Engineer: The target is a DUF6894 domain-containing protein: MPRFFFHIRTRDGQLLKDPEGQECANLQVVEDDAMASAKEILAEGLLAGKPLLTGNSFEIFDERDVLVLEFPFSRAAEKPGARP

The starting nanobody, numbered sequentially like the target, is: EVQLVESGGGVVQPGGSLRLSCAASGFTSSSYAMYWYRQAAGIERELIASITSRGSTNYVDSVKGRFTISRDNSENTMYLQMNSLRAEDTGLYYCARLLGPRRGYIGINPEDLLYWGQGTLVTVSS

Computed backbone of the complex, before any changes:
């Protein structure tokens, strides 16, 4: 099963590297995991009184060190289908 | 409610040893990446040791071979065993847990992305 590394790009530009990665069957599973993880981070940040964390993103790489997905945390703060 | 409570700090002579504890509540500590940071006077907090949810450990060069991070799952507690202590090890020691996913990150200094304890003071002096 392919392995993907869910690095975090912080809002101030630092890259926090995931040294272990995670096995995912395909990119849809990767995107679903990124969404679920980002939602959990945002929820815990709100409970802890942290500043709004939507300025961070996942930068997800494969085993060949190729960027395969960028996932802004702001996507996890949007309701499906909702528009202003 | 996530809480982290550090203990075990104190005054020791150079060459001495201390074991710090980080008691976790509101979560299972072995399911999360956890970290030890320290802060000397006038300096920003620095990462010194980490342990991932899968048990991989990492240390900064200044503590390698002297400090050991570990966990006791039955006590929901993380430890830092500090041996061969030096004057430059003096400071406040904090444990921290990453927000959200159970993955660990190497080289983290992201105050926004961590739960913090209140710290325990270590003083190394003759």
């Amino acid at each position: 099963m392919p392995r993907f590394f869910f690095h975090i790009r912080t809002r101030d530009g630092q890259l926090l590297k995931d040294p272990e990665g995670q096995e995912c069957a395909n990119l849809q599973v990767v995107e679903d995991d990124a969404m679920a993880s980002a939602k959990e981070i945002l929820a815990e940040g709100l409970l802890a009184g942290k500043p709004l964390l939507t300025g961070n993103s996942f930068e997800i790489f494969d085993e060949r060190d190729v960027l395969v997905l960028e996932f802004p945390f702001s996507r996890a703060a949007e309701k499906p289908g909702a528009r202003p | 409610e996530v809480q982290l409570v550090e203990s075990g700090g104190g005054v020791v002579q150079p060459g001495g040893s201390l074991r710090l504890s980080c008691a976790a509540s509101g979560f299972t500590s072995s399911s999360y990446a956890m970290y030890w940071y320290r802060q000397a006077a006038g300096i920003e907090r620095e990462l010194i040791a980490s342990i991932t949810s899968r048990g991989s450990t990492n240390y900064v060069d200044s503590v390698k071979g002297r400090f050991t991070i570990s966990r006791d799952n039955s006590e929901n507690t993380m430890y830092l065993q500090m041996n061969s202590l030096r004057a430059e090890d003096t400071g406040l020691y904090y444990c921290a847990r990453l927000l959200g996913p159970r993955r660990g990150y190497i080289g983290i200094n992201p105050e926004d992305l961590l739960y913090w304890g209140q710290g325990t003071l270590v003083t190394v002096s003759s």

Analyst: All structures and binding outcomes here are computed predictions rather than measurements.

Engineer: The first step gives the binder phenylalanine in place of Arg54, tyrosine in place of Gly100 and aspartate in place of Tyr105. What happens?

Analyst: Predicted affinity decreases, so the starting sequence remains the working design. The variant has no reliable pose. Tyr105, in CDR3, lies against target Ile8, Leu16 and Asp18, where an acidic replacement plausibly loses packing and meets repulsion.

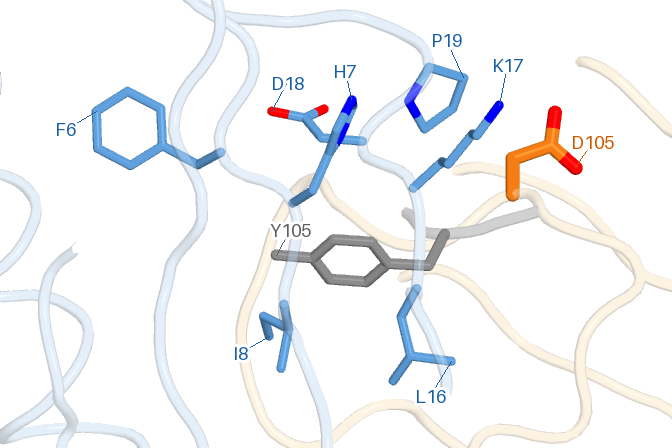
Aspartate (orange) in place of Tyr105 (gray), with target residues including Ile8, Leu16 and Asp18 in blue. Here and below, any dashes link polar atoms that lie close in one sampled model; the text follows the consensus of the predictions, so the two can differ.

Engineer: What about leucine in place of Arg97 and tyrosine in place of Gly104?

Analyst: This CDR3 pair is predicted to impair binding. Its placement is uncertain, but leucine cannot keep Arg97's salt bridge to target Glu44. Gly104 only grazes the target, and neither mutation is isolated.

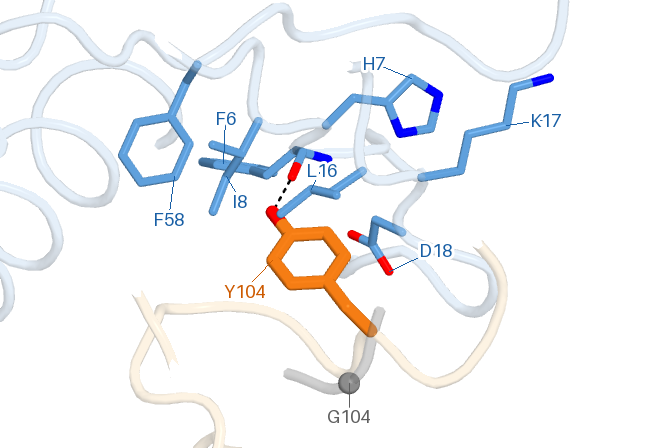
Tyrosine in place of Gly104, with target Leu16, Lys17 and Asp18.

Engineer: And serine in place of Gly100, leucine in place of Arg103 and arginine in place of Tyr105?

Analyst: Predicted affinity is far lower, with no dependable pose. Arg103 forms salt bridges with target Asp18 and Asp33, which leucine cannot do, while arginine at 105 may put a charge against hydrophobic side chains.

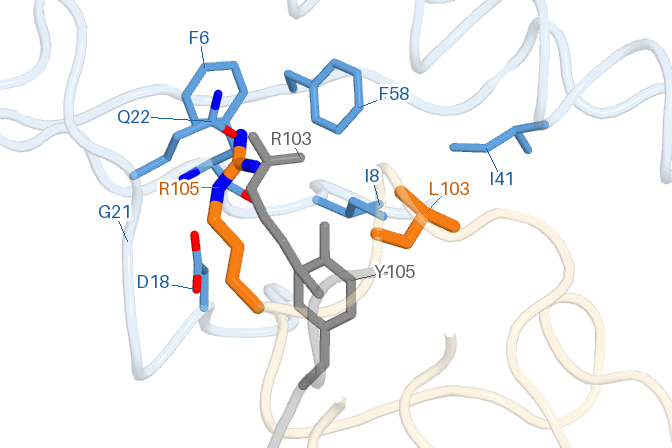
Arginine in place of Tyr105 and leucine in place of Arg103, overlaid on the earlier pose, with target Phe6, Ile8 and Asp18.

Engineer: Next come lysine in place of Gly100, threonine in place of Pro101 and methionine in place of Tyr105.

Analyst: The modelled interface deteriorates, and the new contacts are uncertain. Pro101 rests on target Ser37 and Ile41. Replacing an adjacent glycine and proline may reshape the loop, since both have unusual backbone preferences.

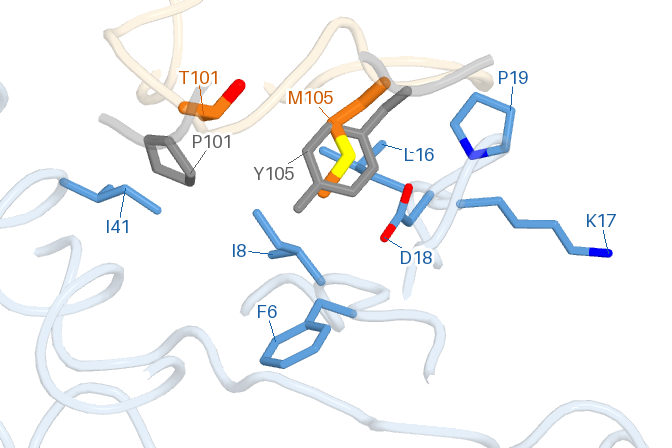
Methionine in place of Tyr105 and threonine in place of Pro101, with target Ile8, Leu16 and Ile41.

Engineer: How about asparagine in place of Leu99, phenylalanine in place of Pro101, glutamine in place of Glu111 and alanine in place of Tyr115?

Analyst: Predicted affinity is lower. Alanine probably gives up Tyr115's packing against target Ala48, but without a trustworthy pose the cause stays open.

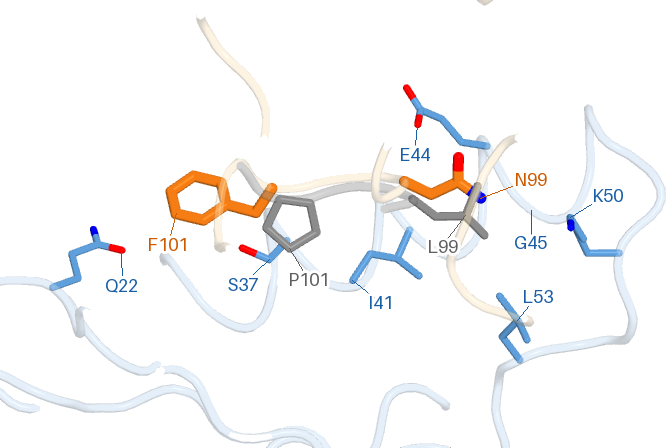
Phenylalanine in place of Pro101 and asparagine in place of Leu99, with target Ser37, Ile41 and Glu44.

Engineer: Suppose alanine in place of Tyr115 comes with just lysine in place of Arg54?

Analyst: That too is predicted to impair binding, and the pose is unresolved. Arg54, in CDR2, leans on target Glu20. Lysine preserves its charge, so the cost may lie in arginine's shape or the missing ring at 115.

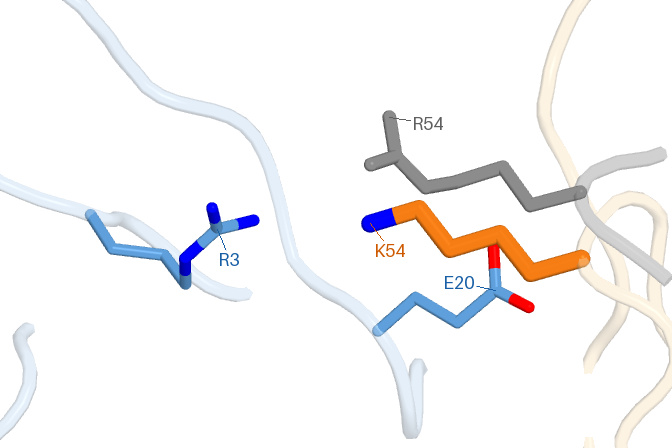
Lysine in place of Arg54, with target Arg3 and Glu20.

Engineer: What follows from leucine in place of Arg54, isoleucine in place of Pro101 and arginine in place of both Tyr105 and Ile106?

Analyst: Predicted affinity decreases sharply, and no clear pose emerges. Ile106 pairs its backbone with target Lys17 and lies against Pro19. Adjacent arginines may suit the nonpolar contacts here poorly, despite the acidic residues nearby.

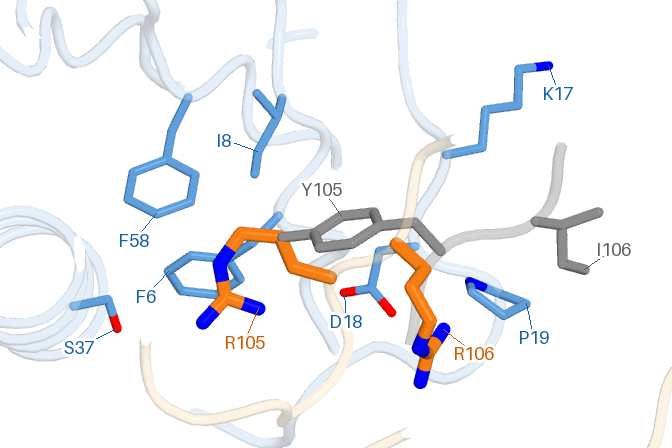
Arginine in place of both Tyr105 and Ile106, overlaid on the earlier pose, with target Ile8, Lys17 and Pro19.

Engineer: And tyrosine in place of Gly100, lysine in place of Pro101 and leucine in place of both Tyr105 and Ile106?

Analyst: Predicted affinity increases, and this becomes the working design. Tyr100 trades glycine's backbone hydrogen bond to target Glu44 for packing against Ile8, Glu40 and Ile41, while Lys101's backbone bonds to target Glu40. Leu105 still covers target Ile8, Leu16 and Asp18, and Leu106 keeps the backbone pairing. The added packing may outweigh Arg103's lost salt bridge to target Asp33, though no single mutation can take the credit.

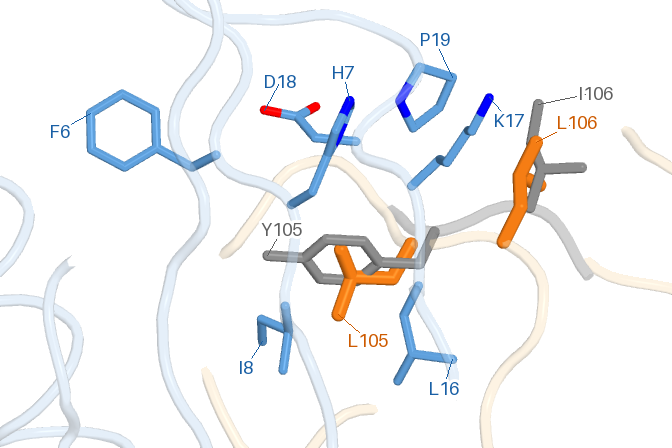
Leucine in place of both Tyr105 and Ile106, with target Ile8, Leu16, Lys17 and Pro19.

Engineer: From there, what do aspartate in place of Leu99 and alanine in place of Lys101 do?

Analyst: They are predicted to impair binding severely. Leu99 now sits against target Glu44 and Lys50. Aspartate would shed nonpolar surface and could repel that glutamate, although the variant cannot be placed reliably.

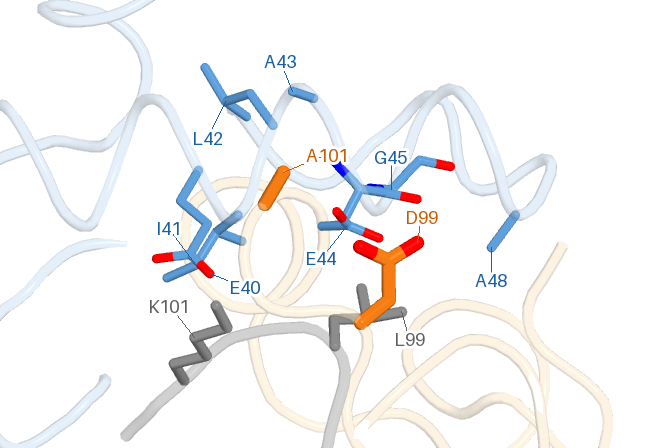
Aspartate in place of Leu99 and alanine in place of Lys101, overlaid on the earlier pose, with target Glu40, Ile41 and Glu44.

Engineer: The next step has glycine in place of Arg102, phenylalanine in place of Leu113 and tryptophan in place of Tyr115.

Analyst: The modelled interface improves, and all three mutations carry forward. Where Leu113 meets only target Ile8, Phe113 also reaches Leu16, Ile41 and Asn56. Trp115 keeps the contacts with target Glu44 and Ala48 and adds Leu47. The larger rings plausibly bury more hydrophobic surface. Gly102 gives up arginine's contacts, including a salt bridge to target Asp33, while Arg103 picks up contacts with target Asp18 and Ser37.

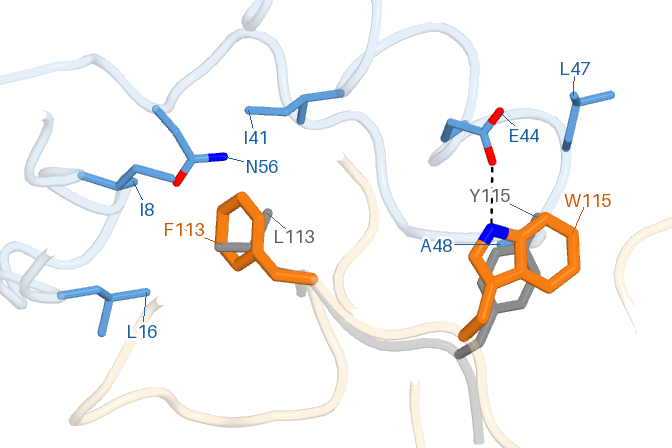
Phenylalanine in place of Leu113 and tryptophan in place of Tyr115, with target Ile8, Leu16, Ile41 and Leu47.

Engineer: What about glycine in place of Arg54, leucine in place of Tyr100 and histidine in place of Gly104?

Analyst: Predicted affinity is about the same, so the working design stays. Gly54 loses touch with the target, Thr52 loses its hydrogen bond to target Glu20, and Leu100 swaps target Ile8 for Ser37. His104 gains packing against target Pro19, and Arg103 regains its bridge to target Asp33. These changes may cancel.

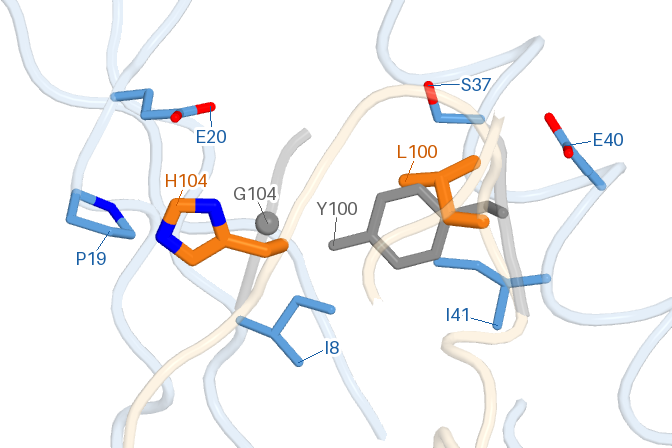
Leucine in place of Tyr100 and histidine in place of Gly104, with target Pro19, Glu40 and Ile41.

Engineer: And proline in place of Ala33, serine in place of Arg54, leucine in place of Ile108 and tyrosine in place of Trp115?

Analyst: Predicted affinity is lower. Tyr115 no longer reaches target Leu47, which fits a preference for the larger ring. Ser54 hydrogen-bonds to target Glu20 but lacks arginine's packing. Leu108 stays marginal and Pro33, in CDR1, makes no lasting contact, so any effect of theirs is probably indirect.

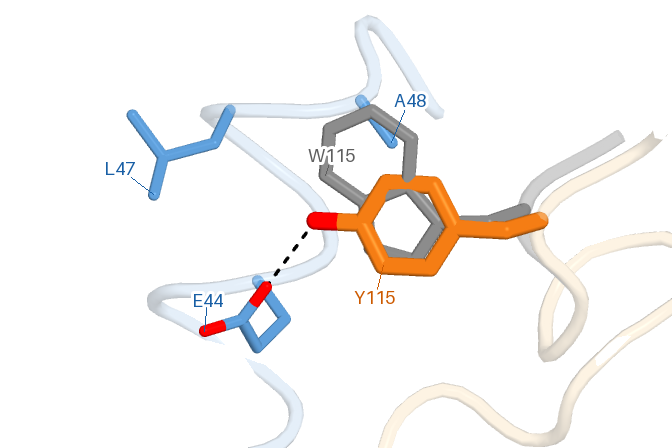
Tyrosine in place of Trp115, with target Glu44, Leu47 and Ala48.

Engineer: How do leucine in place of Thr52, valine in place of Asn109 and histidine in place of Phe113 fare?

Analyst: The modelled interface deteriorates greatly. The more polar His113 only skims the hydrophobic patch that phenylalanine covers, and Leu52 cannot make threonine's hydrogen bond to target Glu20. Both losses may contribute, as may Tyr100 and Lys101 losing their contacts with target Glu40. Position 109 has little contact either way.

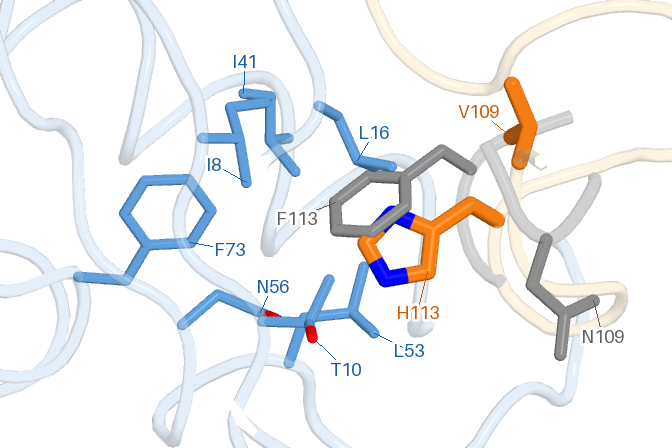
Histidine in place of Phe113 and valine in place of Asn109, with target Ile8, Leu16, Ile41 and Asn56.

Engineer: Then alanine in place of Arg54, valine in place of Leu105, isoleucine in place of Leu106 and tryptophan in place of Ile108?

Analyst: Predicted affinity decreases steeply. The shorter Val105 keeps target Leu16 but misses Ile8, and Ala54 offers only a backbone hydrogen bond to target Glu20. Ile106 preserves its position's contacts, and Trp108 hardly engages. Lost packing may matter, but the contacts do not fully explain so large a drop.

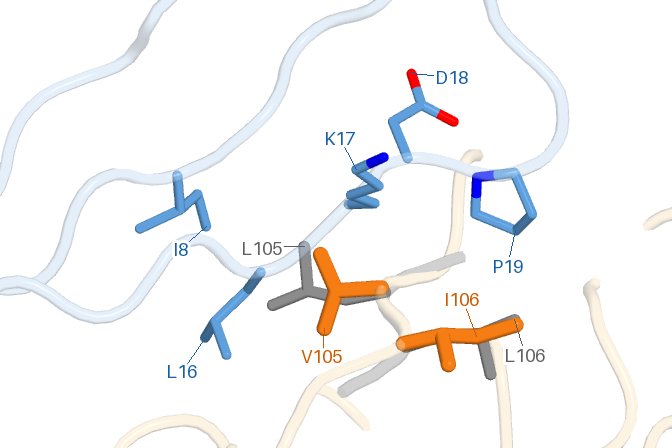
Valine in place of Leu105 and isoleucine in place of Leu106, with target Ile8, Leu16 and Pro19.

Engineer: What happens with isoleucine in place of Arg97 and glutamate in place of Asp112?

Analyst: Predicted affinity is much lower, with no settled pose. Asp112 is peripheral, whereas removing Arg97 again sacrifices the salt bridge to target Glu44. That seems the likelier cause, though the glutamate could contribute.

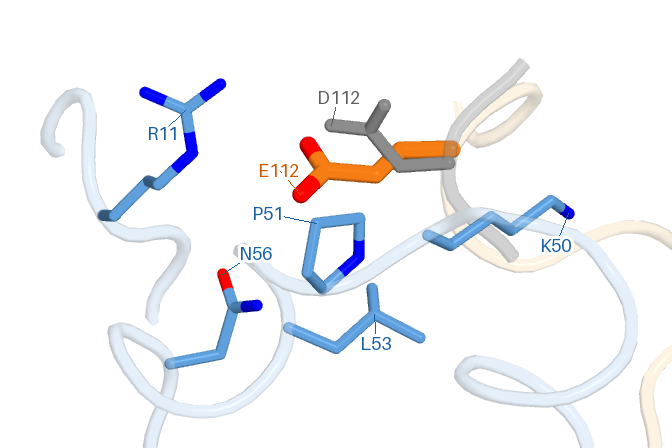
Glutamate in place of Asp112, with target Lys50, Pro51 and Leu53.

Engineer: And tyrosine in place of Gly104 with asparagine in place of Asp112?

Analyst: The pair is predicted to improve binding and joins the working design. Tyr104 lays its ring against target Pro19 and Glu20, where glycine has no side chain to offer, although Arg103 loses its packing against target Asp18. Asn112 remains peripheral, but removing a charge could matter too. The same tyrosine appears in the second step, so that decline may reflect the loss of Arg97 or the different surrounding loop.

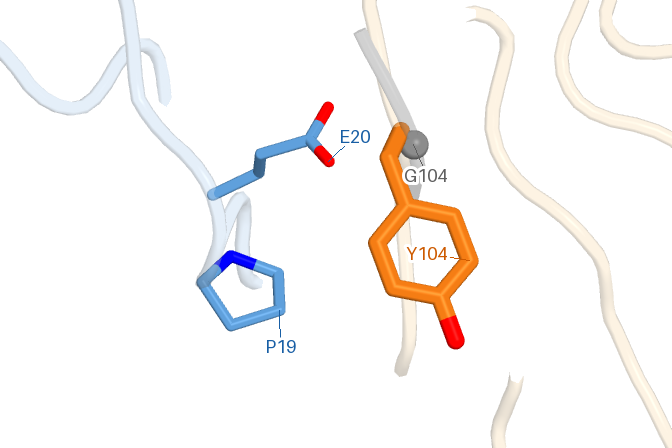
Tyrosine in place of Gly104, with target Pro19 and Glu20.

Engineer: What about tryptophan in place of Tyr104 and glutamate in place of Asn112?

Analyst: Predicted affinity decreases. Trp104 keeps target Pro19 but loses Glu20, and Phe113 loses a contact with target Phe73. Glu112 restores a negative charge without gaining a partner. Either mutation could be responsible.

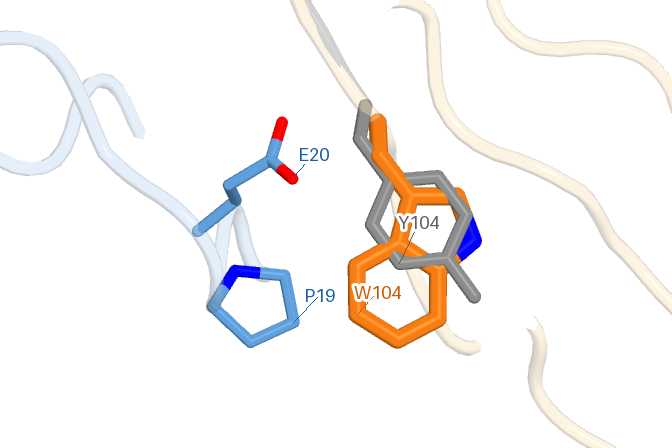
Tryptophan in place of Tyr104, with target Pro19 and Glu20.

Engineer: Which design comes out best overall?

Analyst: The working design with Tyr104 and Asn112, which also carries Tyr100, Lys101, Gly102, Leu105, Leu106, Phe113 and Trp115. Its predicted affinity is far higher than the starting nanobody's, and its interface is modelled with confidence. Its sequence is: EVQLVESGGGVVQPGGSLRLSCAASGFTSSSYAMYWYRQAAGIERELIASITSRGSTNYVDSVKGRFTISRDNSENTMYLQMNSLRAEDTGLYYCARLLYKGRYLLGINPENFLWWGQGTLVTVSS

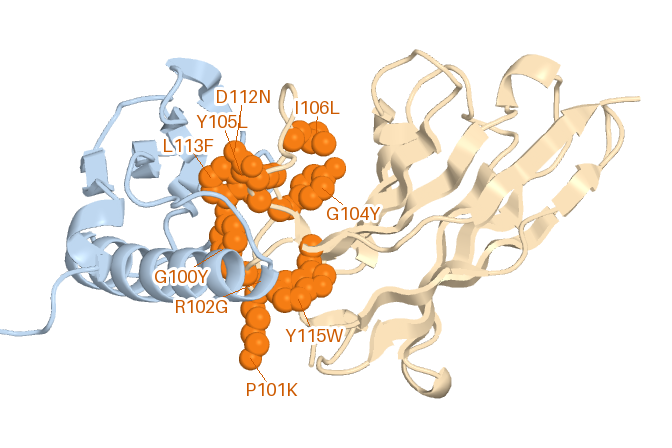
The whole final complex, with the target pale blue, the binder pale orange and side chains that differ from the start as orange spheres.

Engineer: So what does this target want from a binder?

Analyst: The predictions favor a CDR3 that covers the hydrophobic surface around target Ile8, Leu16 and Ile41, using phenylalanine at 113, leucine at 105 and tyrosine, or perhaps leucine, at 100. They also favor tryptophan at 115 against target Leu47 and Ala48, and tyrosine at 104 against target Pro19 and Glu20.

Polar contacts frame that packing. Binder Arg97 pairs with target Glu44, and binder Thr52 and Arg54 engage target Glu20. The binder's backbone bonds to target Glu40 from position 101, to Lys17 from 106, and to Lys50 from 111 and 114.

Because the mutations come in groups, each preference is an inference. With that caution, the predictions favor keeping Arg97 and avoiding a charged or shorter side chain at 105, aspartate at 99, glutamate at 112, histidine at 113 and smaller residues at 115.